Researcher: The target is a sigma-70 family RNA polymerase sigma factor from Corynebacterium: MFNRTSDSRAQFEATYHEDYPRVLAYLRRRSDCDQATELAAEVFLRAWTKWDSAGNPPLPWLYGIARNVLLEFYRGRGRDQDLHLKVAQRRNLVVVGMDDAVAAKIDIRAAMAGLAEADQEILRLHTWEDLNPKEIAQVLDISPENARVRLHRARHRLAEKIKEPVDG

The starting design is an 85-residue minibinder: MIIIGQENDGTVLILVEDEEKGLTRKFFYNLETKEVFGSIIDDDFNVRAQDPNKLEIEELDEFFKSFGLPKKVRDVIIEELRELQ

Predicted complex (target, then binder):
Amino acid sequence: MFNRTSDSRAQFEATYHEDYPRVLAYLRRRSDCDQATELAAEVFLRAWTKWDSAGNPPLPWLYGIARNVLLEFYRGRGRDQDLHLKVAQRRNLVVVGMDDAVAAKIDIRAAMAGLAEADQEILRLHTWEDLNPKEIAQVLDISPENARVRLHRARHRLAEKIKEPVDG
Amino acid sequence: MIIIGQENDGTVLILVEDEEKGLTRKFFYNLETKEVFGSIIDDDFNVRAQDPNKLEIEELDEFFKSFGLPKKVRDVIIEELRELQ
């Protein structure tokens, strides 16, 4: 059977220790907490199998694997119509005005949920996974220029949603 | 515009948008470990970041000031962090 070199194994082990918490966080933002650890294990199993294809740094490539694992998971659980409704995260979000007087508090999850899923995902990749457009392009399998344009548009749409009156 | 959100692991994301300068200041602060990371992101998504640091809430005012945040913005962020703790 083919065995990896000691350098290759050491590289994978270092990547696992460095990036496992980040991959786990990616999955938790997009799945139930109980399932995220199982999905993370699957991500790293695939990563080891495909280690010769890893990028440098490997994290955007790992997120690409994680995205595929997640899409397969939701397809296997049933029809895709429920996928986006189950991506709710439990956190308090506050949006504060820029003027001197009053901070407005809103739940940014509600503003995010009003966006198309593609807009939500690119915002998550940039904001929480801390990826630049080139790295986002790798995760989403799109051009870097397309990633930049979509990211600008998604940010604008979120800002518009945040500015909408909550009570007419 | 200031956006503050707490992750499941106790990490707090803080975004401060400066539309006039085309800058976004982004911070991650973990309420348990006290680790803080800050970066400035420009209109082309170029990033200037500092190495992670470990700061108590009482030390964050000077940290946010070093990123150029106005006093009123820093006060709002710190008050919100205290309420989350």

Where does it sit?

Modeller: The binder's first strand pairs with the target strand running from Asn92 to Val96. Its sheet also lies against a mostly helical target surface that includes His126, Thr127, Trp128, Asp130 and Arg155. All structures and outcomes here come from computation, with nothing measured in an experiment.

Researcher: The first trial is Glu17→Tyr, on the binder's second strand. The glutamate forms a salt bridge with target Arg155. What happens?

Modeller: Predicted affinity is lower. Tyrosine packs against Arg155, but that probably cannot replace the charge pairing.

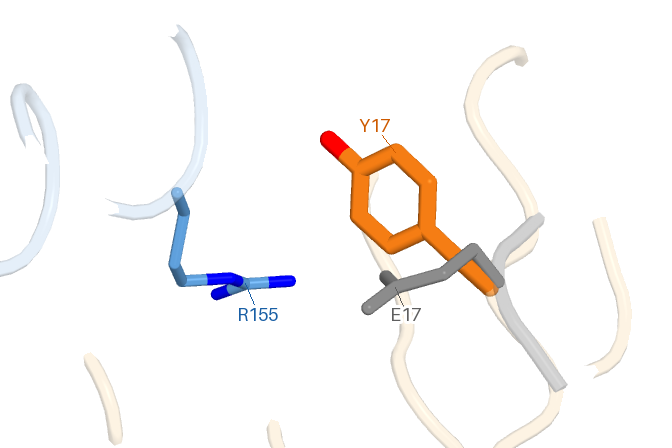
Glu17→Tyr beside Arg155, with the old side chain gray, the new one orange and target residues blue. Only one of the repeated predictions is pictured each time, with dashes for its possible hydrogen bonds; the description keeps to bonds found in a majority of the models.

Researcher: What about Asn8→Ser with Lys72→Ile? Asn8, on the first strand, grazes target Arg90, while Lys72, on the second helix, pairs with target Asp100.

Modeller: The modelled interface deteriorates. Ser8 only brushes target Arg28, and Ile72 finds no lasting partner. Either edit could be responsible.

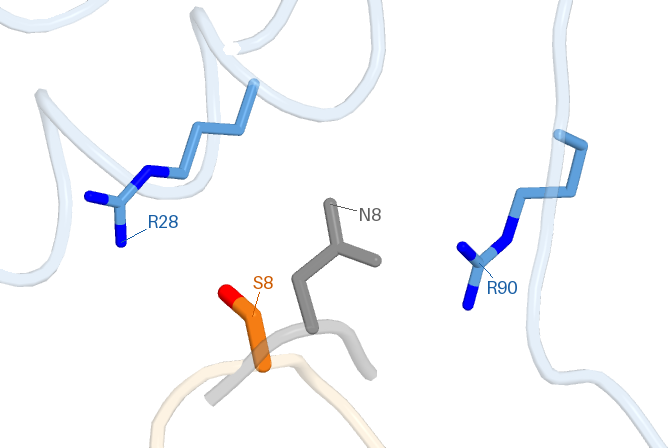
Asn8→Ser with target Arg28 and Arg90.

Researcher: Phe37, on the fourth strand, hardly reaches target Asp130. How does Phe37→Arg fare?

Modeller: Predicted affinity is higher, and this becomes the working design. Arg37 forms a salt bridge with Asp130, so a positive charge seems to suit this spot. The gain comes even though binder Lys72 leaves target Asp100.

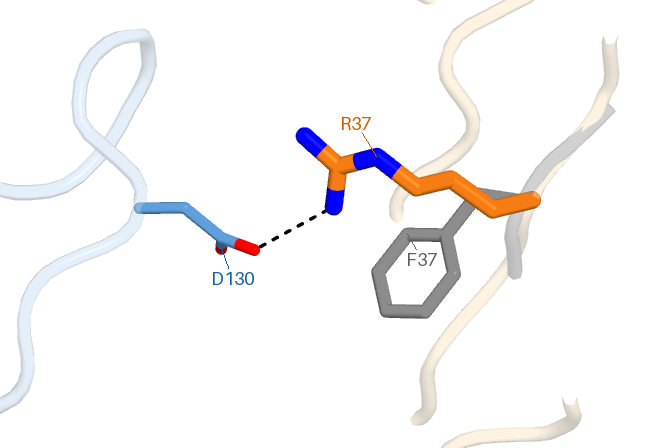
Phe37→Arg with target Asp130.

Researcher: And Glu17→Leu, replacing the partner of target Arg155 with an aliphatic side chain?

Modeller: The modelled interface deteriorates. Leucine makes only slight contact with Arg155. Both uncharged replacements lose the salt bridge, which suggests that the acid matters.

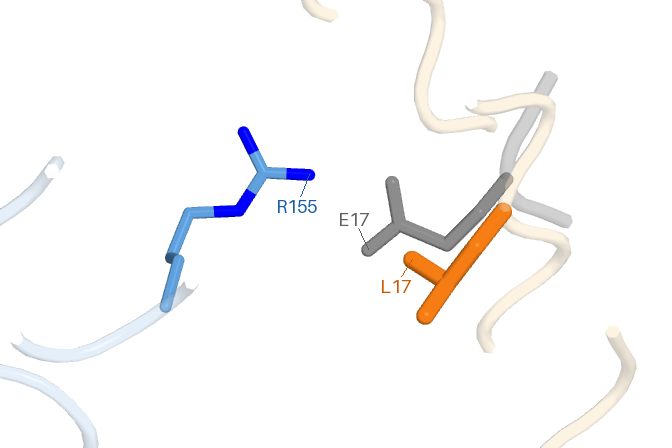
Glu17→Leu with target Arg155.

Researcher: Next come Arg37→Lys and Phe45→Tyr together. Arg37 pairs with target Asp130. Phe45, on the fifth strand, nestles among target His126, Pro133, Arg148, Leu151, His152 and Arg155.

Modeller: Predicted affinity is about the same, so neither edit is kept. Lysine preserves the salt bridge. Tyrosine retains most of the packing and hydrogen-bonds to His126 and His152, while binder Asp43 loses its backbone bond to His152. Gains and losses may cancel.

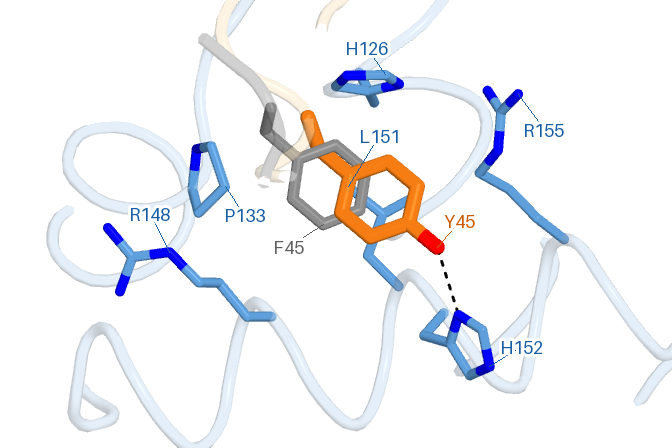
Phe45→Tyr among target His126, Pro133, Arg148, Leu151, His152 and Arg155.

Researcher: In the working design, Asn8 just brushes target Gln89. What does Asn8→Phe do?

Modeller: The modelled interface improves, and Phe8 is carried forward. Its ring packs on target Arg90. Nearby, binder Gln6 gains a backbone hydrogen bond to target Asn92, and binder Glu7 a salt bridge to target Arg91. The larger side chain may steady this end of the strand.

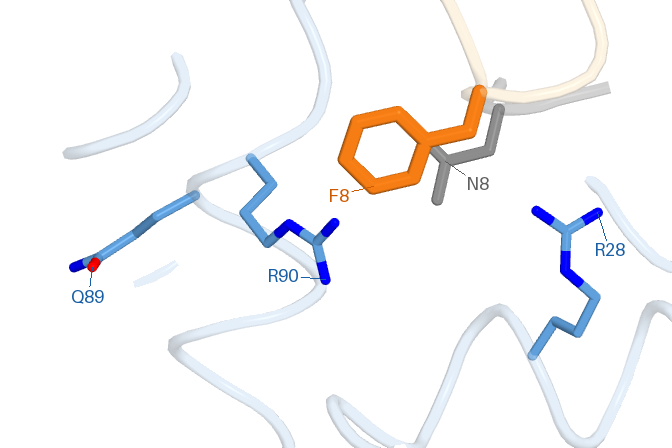
Asn8→Phe with target Arg28, Gln89 and Arg90.

Researcher: Now take Gly5→Gln with Lys26→Leu. Gly5 lightly touches target Asn92 and Leu93. Lys26, on the third strand, hydrogen-bonds to the backbone of target His126 and Thr127 and pairs with target Asp130.

Modeller: Predicted affinity is much lower. The binder has no reliable placement, so there are no new contacts to read. Losing the lysine's polar bonds is a plausible cause, but Gln5 may contribute.

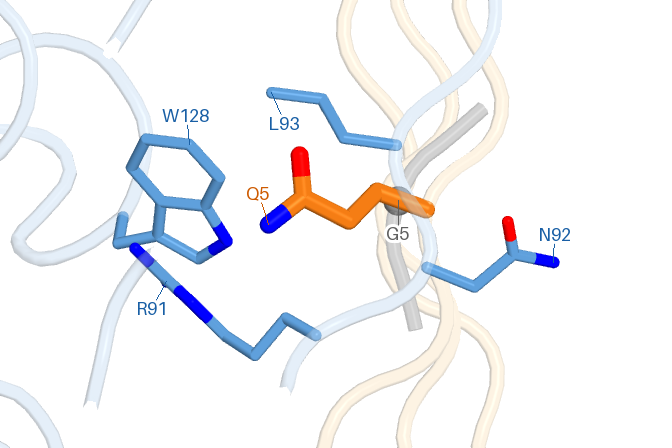
Gly5→Gln, laid onto the earlier design's pose, with target Arg91, Asn92, Leu93 and Trp128.

Researcher: What about Phe45→Tyr alone, in the target pocket between His126 and Arg155?

Modeller: Here the modelled interface deteriorates. Tyrosine again bonds to His126 and His152, but no longer packs on target Arg148, and binder Asp43 again loses its bond to His152. The hydroxyl seems to bring no net benefit.

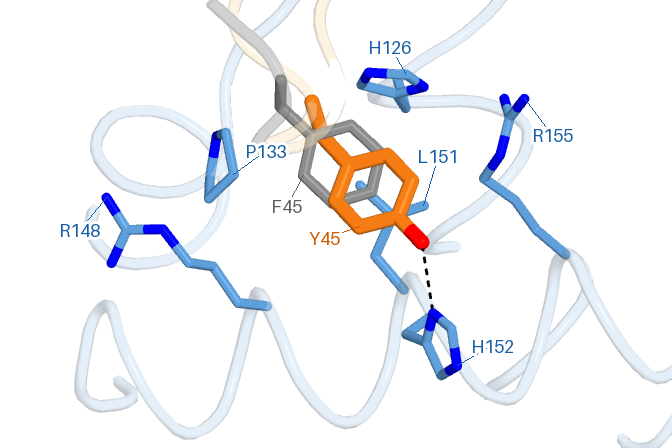
Phe45→Tyr with target His126, Pro133, Arg148, Leu151, His152 and Arg155.

Researcher: Arg37→Tyr puts a ring where the arginine pairs with target Asp130. What follows?

Modeller: Predicted affinity is lower. Tyrosine scarcely touches Asp130, much like the original phenylalanine, and the bonds to target Arg91 and Asn92 also go. The missing positive charge is the likely reason.

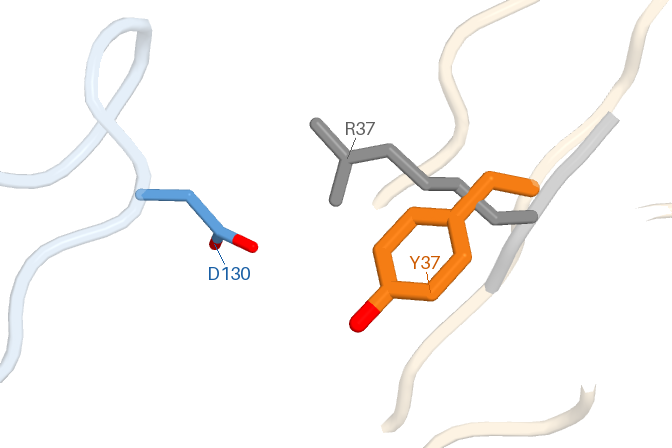
Arg37→Tyr with target Asp130.

Researcher: And Lys26→Tyr, at the residue that holds target His126, Thr127 and Asp130?

Modeller: The modelled interface deteriorates sharply, and no dependable pose emerges. This time the lysine edit stands alone. Its charged tip can satisfy backbone carbonyls and an acid at once, which neither tyrosine nor leucine can do, so it probably anchors the binder.

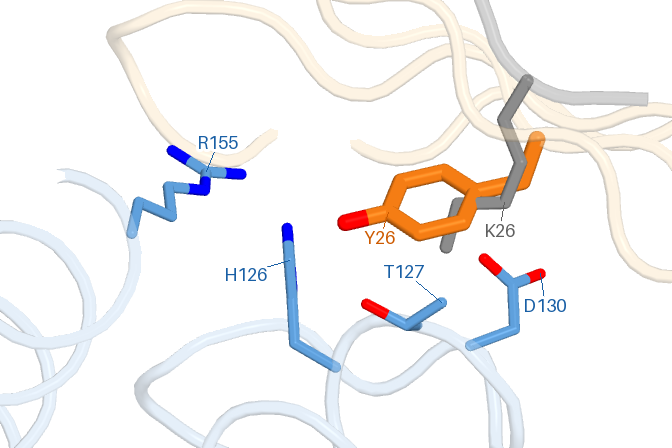
Lys26→Tyr with target His126, Thr127, Asp130 and Arg155.

Researcher: On the same strand, Phe28 rests against target Trp128 and Asp130. How does Phe28→Met do?

Modeller: Predicted affinity is far lower. Methionine keeps no consistent target contact, and binder Lys26 loses its bond to target His126. A rigid ring may both cover the tryptophan and support the neighbouring lysine.

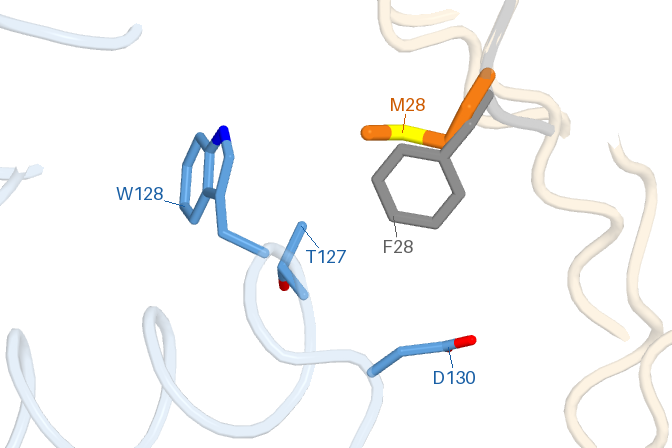
Phe28→Met with target Thr127, Trp128 and Asp130.

Researcher: Then there is Phe45→Pro, at the ring that packs among target His126, Pro133, Leu151 and their neighbours.

Modeller: The modelled interface deteriorates greatly. Proline only grazes target Asn132, while binder Thr24 and Asp43 lose their bonds to target Arg155 and His152. Proline is probably too small for the pocket and may distort the strand.

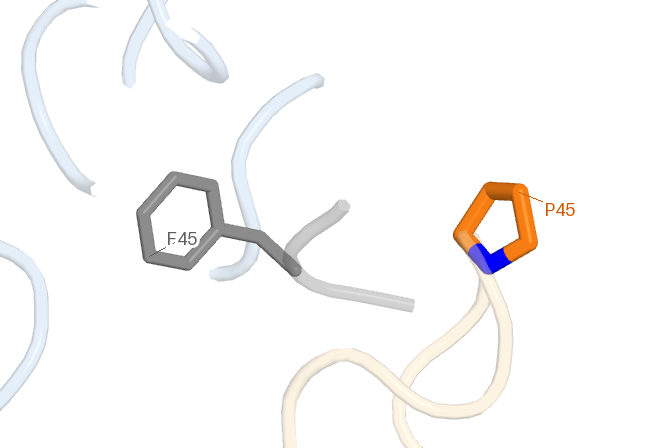
Phe45→Pro, with the old binder laid onto the new pose and no target residues drawn.

Researcher: Glu7 forms salt bridges with target Arg29 and Arg91, and both packs on and hydrogen-bonds to target Trp128. What does Glu7→Met give?

Modeller: Much lower predicted affinity. Methionine keeps only the packing on Trp128, and binder Gln6 loses its backbone bond to target Asn92. This arginine-rich spot appears to need a carboxylate.

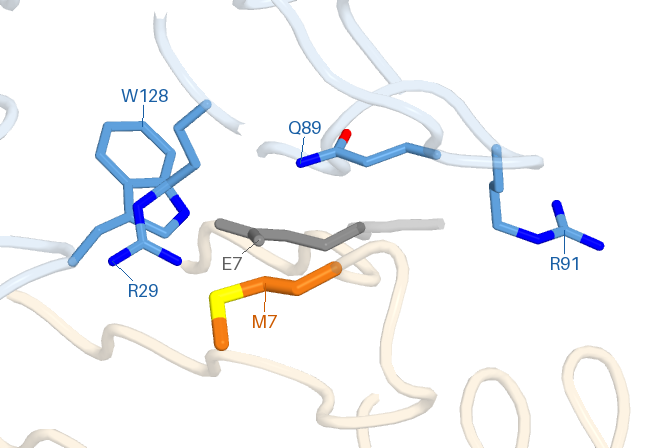
Glu7→Met with target Arg29, Gln89, Arg91 and Trp128.

Researcher: Ile3 has only light contacts, with target Leu93, Val94, Val95 and Ile108. What about Ile3→Asn?

Modeller: The modelled interface deteriorates. The binder shifts, Asn3 merely brushes Leu93, and binder Glu7 parts from target Arg91. Asparagine is polar and less inclined to form a strand, so it probably fits these greasy surroundings poorly.

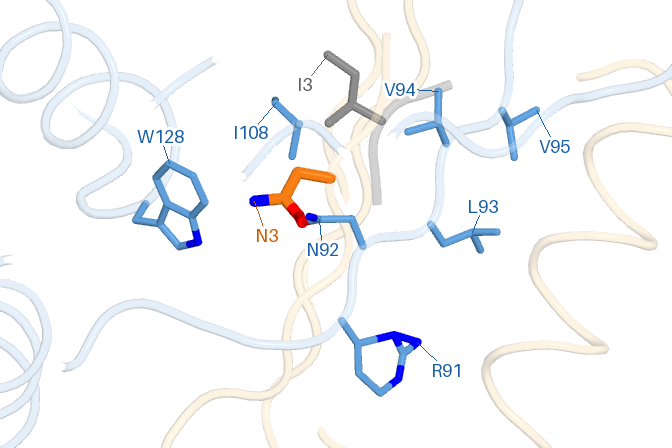
Ile3→Asn with target Arg91 to Val95, Ile108 and Trp128.

Researcher: Consider Gly5→Ile with Phe45→Tyr. Gly5 skims target Asn92 and Leu93, and Phe45 fills the pocket beside target His126.

Modeller: Predicted affinity is higher, and both edits enter the working design. The strand pairing rearranges. Binder Met1, Ile3 and Ile5 now make backbone hydrogen bonds with target Gly97, Val95 and Leu93, replacing those from binder Ile2 and Ile4. Tyr45 hydrogen-bonds to target Arg155. Since tyrosine alone was unfavorable on the same background, Ile5 probably drives the gain, perhaps because a beta-branched residue holds a strand better than flexible glycine.

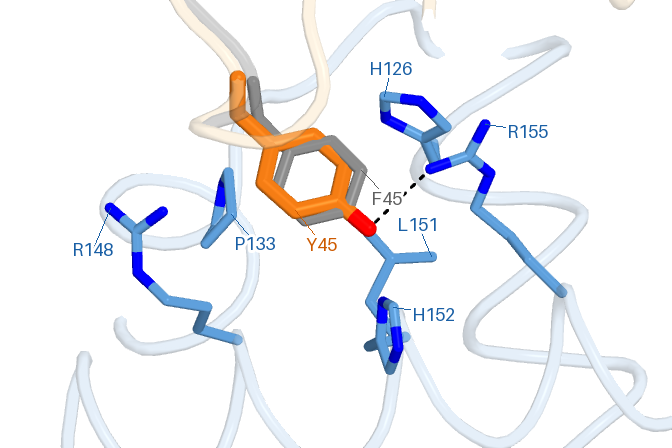
Phe45→Tyr amid target His126, Pro133, Arg148, Leu151, His152 and Arg155.

Researcher: Ile4 now packs against target Val94 and Ile108. Does Ile4→Val matter?

Modeller: The modelled interface is essentially unchanged, and Ile4 stays. Valine reaches both partners, so the extra carbon seems dispensable.

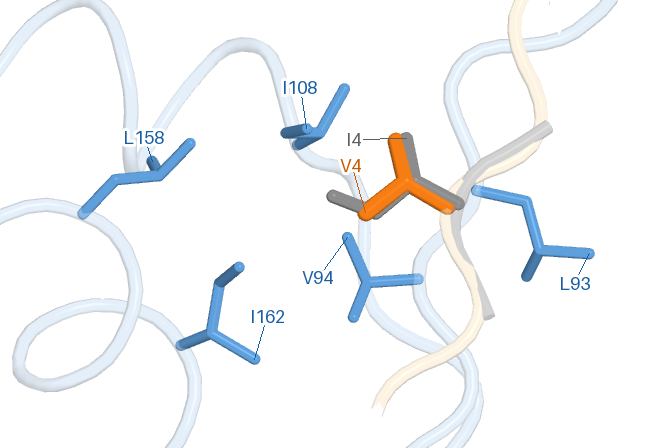
Ile4→Val with target Leu93, Val94, Ile108, Leu158 and Ile162.

Researcher: What of Ile5→Val with Glu19→Asp? Ile5 bonds through its backbone to target Leu93, and Glu19, in a loop, pairs with target Lys163.

Modeller: Predicted affinity barely moves, and neither edit is adopted. Valine, also beta-branched, keeps the backbone bond. The shorter aspartate loses Lys163, so that salt bridge may count for little, although the pairing of edits leaves this uncertain.

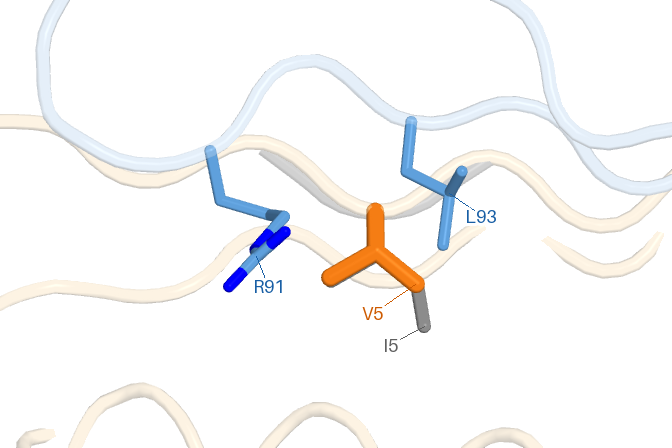
Ile5→Val with target Arg91 and Leu93.

Researcher: Ile2 lies against target Ile162. How does Ile2→Tyr fare?

Modeller: The modelled interface holds about level, so Ile2 remains. Tyrosine adds packing on target Val96 and Ala159, but binder Met1 loses its backbone bond to target Gly97, which may offset that.

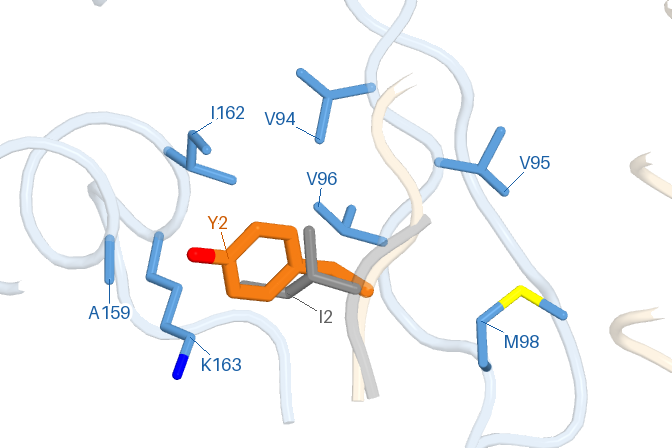
Ile2→Tyr with target Val94, Val95, Val96, Met98, Ala159, Ile162 and Lys163.

Researcher: Which design comes out best overall?

Modeller: The one carrying Gly5→Ile, Asn8→Phe, Phe37→Arg and Phe45→Tyr. Its predicted affinity is far higher than the starting design's, and its interface is modelled with confidence. Its sequence is: MIIIIQEFDGTVLILVEDEEKGLTRKFFYNLETKEVRGSIIDDDYNVRAQDPNKLEIEELDEFFKSFGLPKKVRDVIIEELRELQ

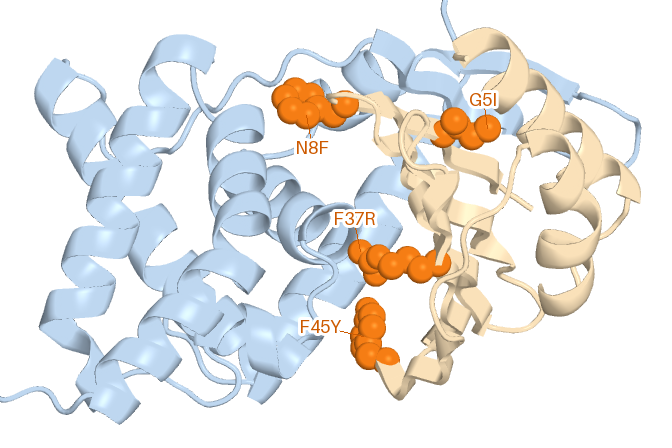
The final complex, with the target pale blue, the binder pale orange and side chains that differ from the start as orange spheres.

Researcher: So what does this target want from a binder?

Modeller: The predictions favor an edge strand paired with target Arg91 to Gly97, with hydrophobic, beta-branched residues at binder positions 3 to 5. Valine appears to serve as well as isoleucine at 4 and 5. They also favor an acid at 7, and an aromatic at 8, which ends up against target Arg28, Arg29, Gln89 and Trp128.

Across the sheet, they favor Lys26 for the target's His126 and Thr127 backbone and Asp130, a positive charge at 37 for that same aspartate, Phe28 on target Trp128, and Glu17 opposite target Arg155. Position 45 needs a ring in its pocket, with no clear advantage for tyrosine over phenylalanine.

They argue against removing the charges at 7, 17, 26 or 37, replacing the ring at 28 with methionine or the one at 45 with proline, and putting asparagine at 3.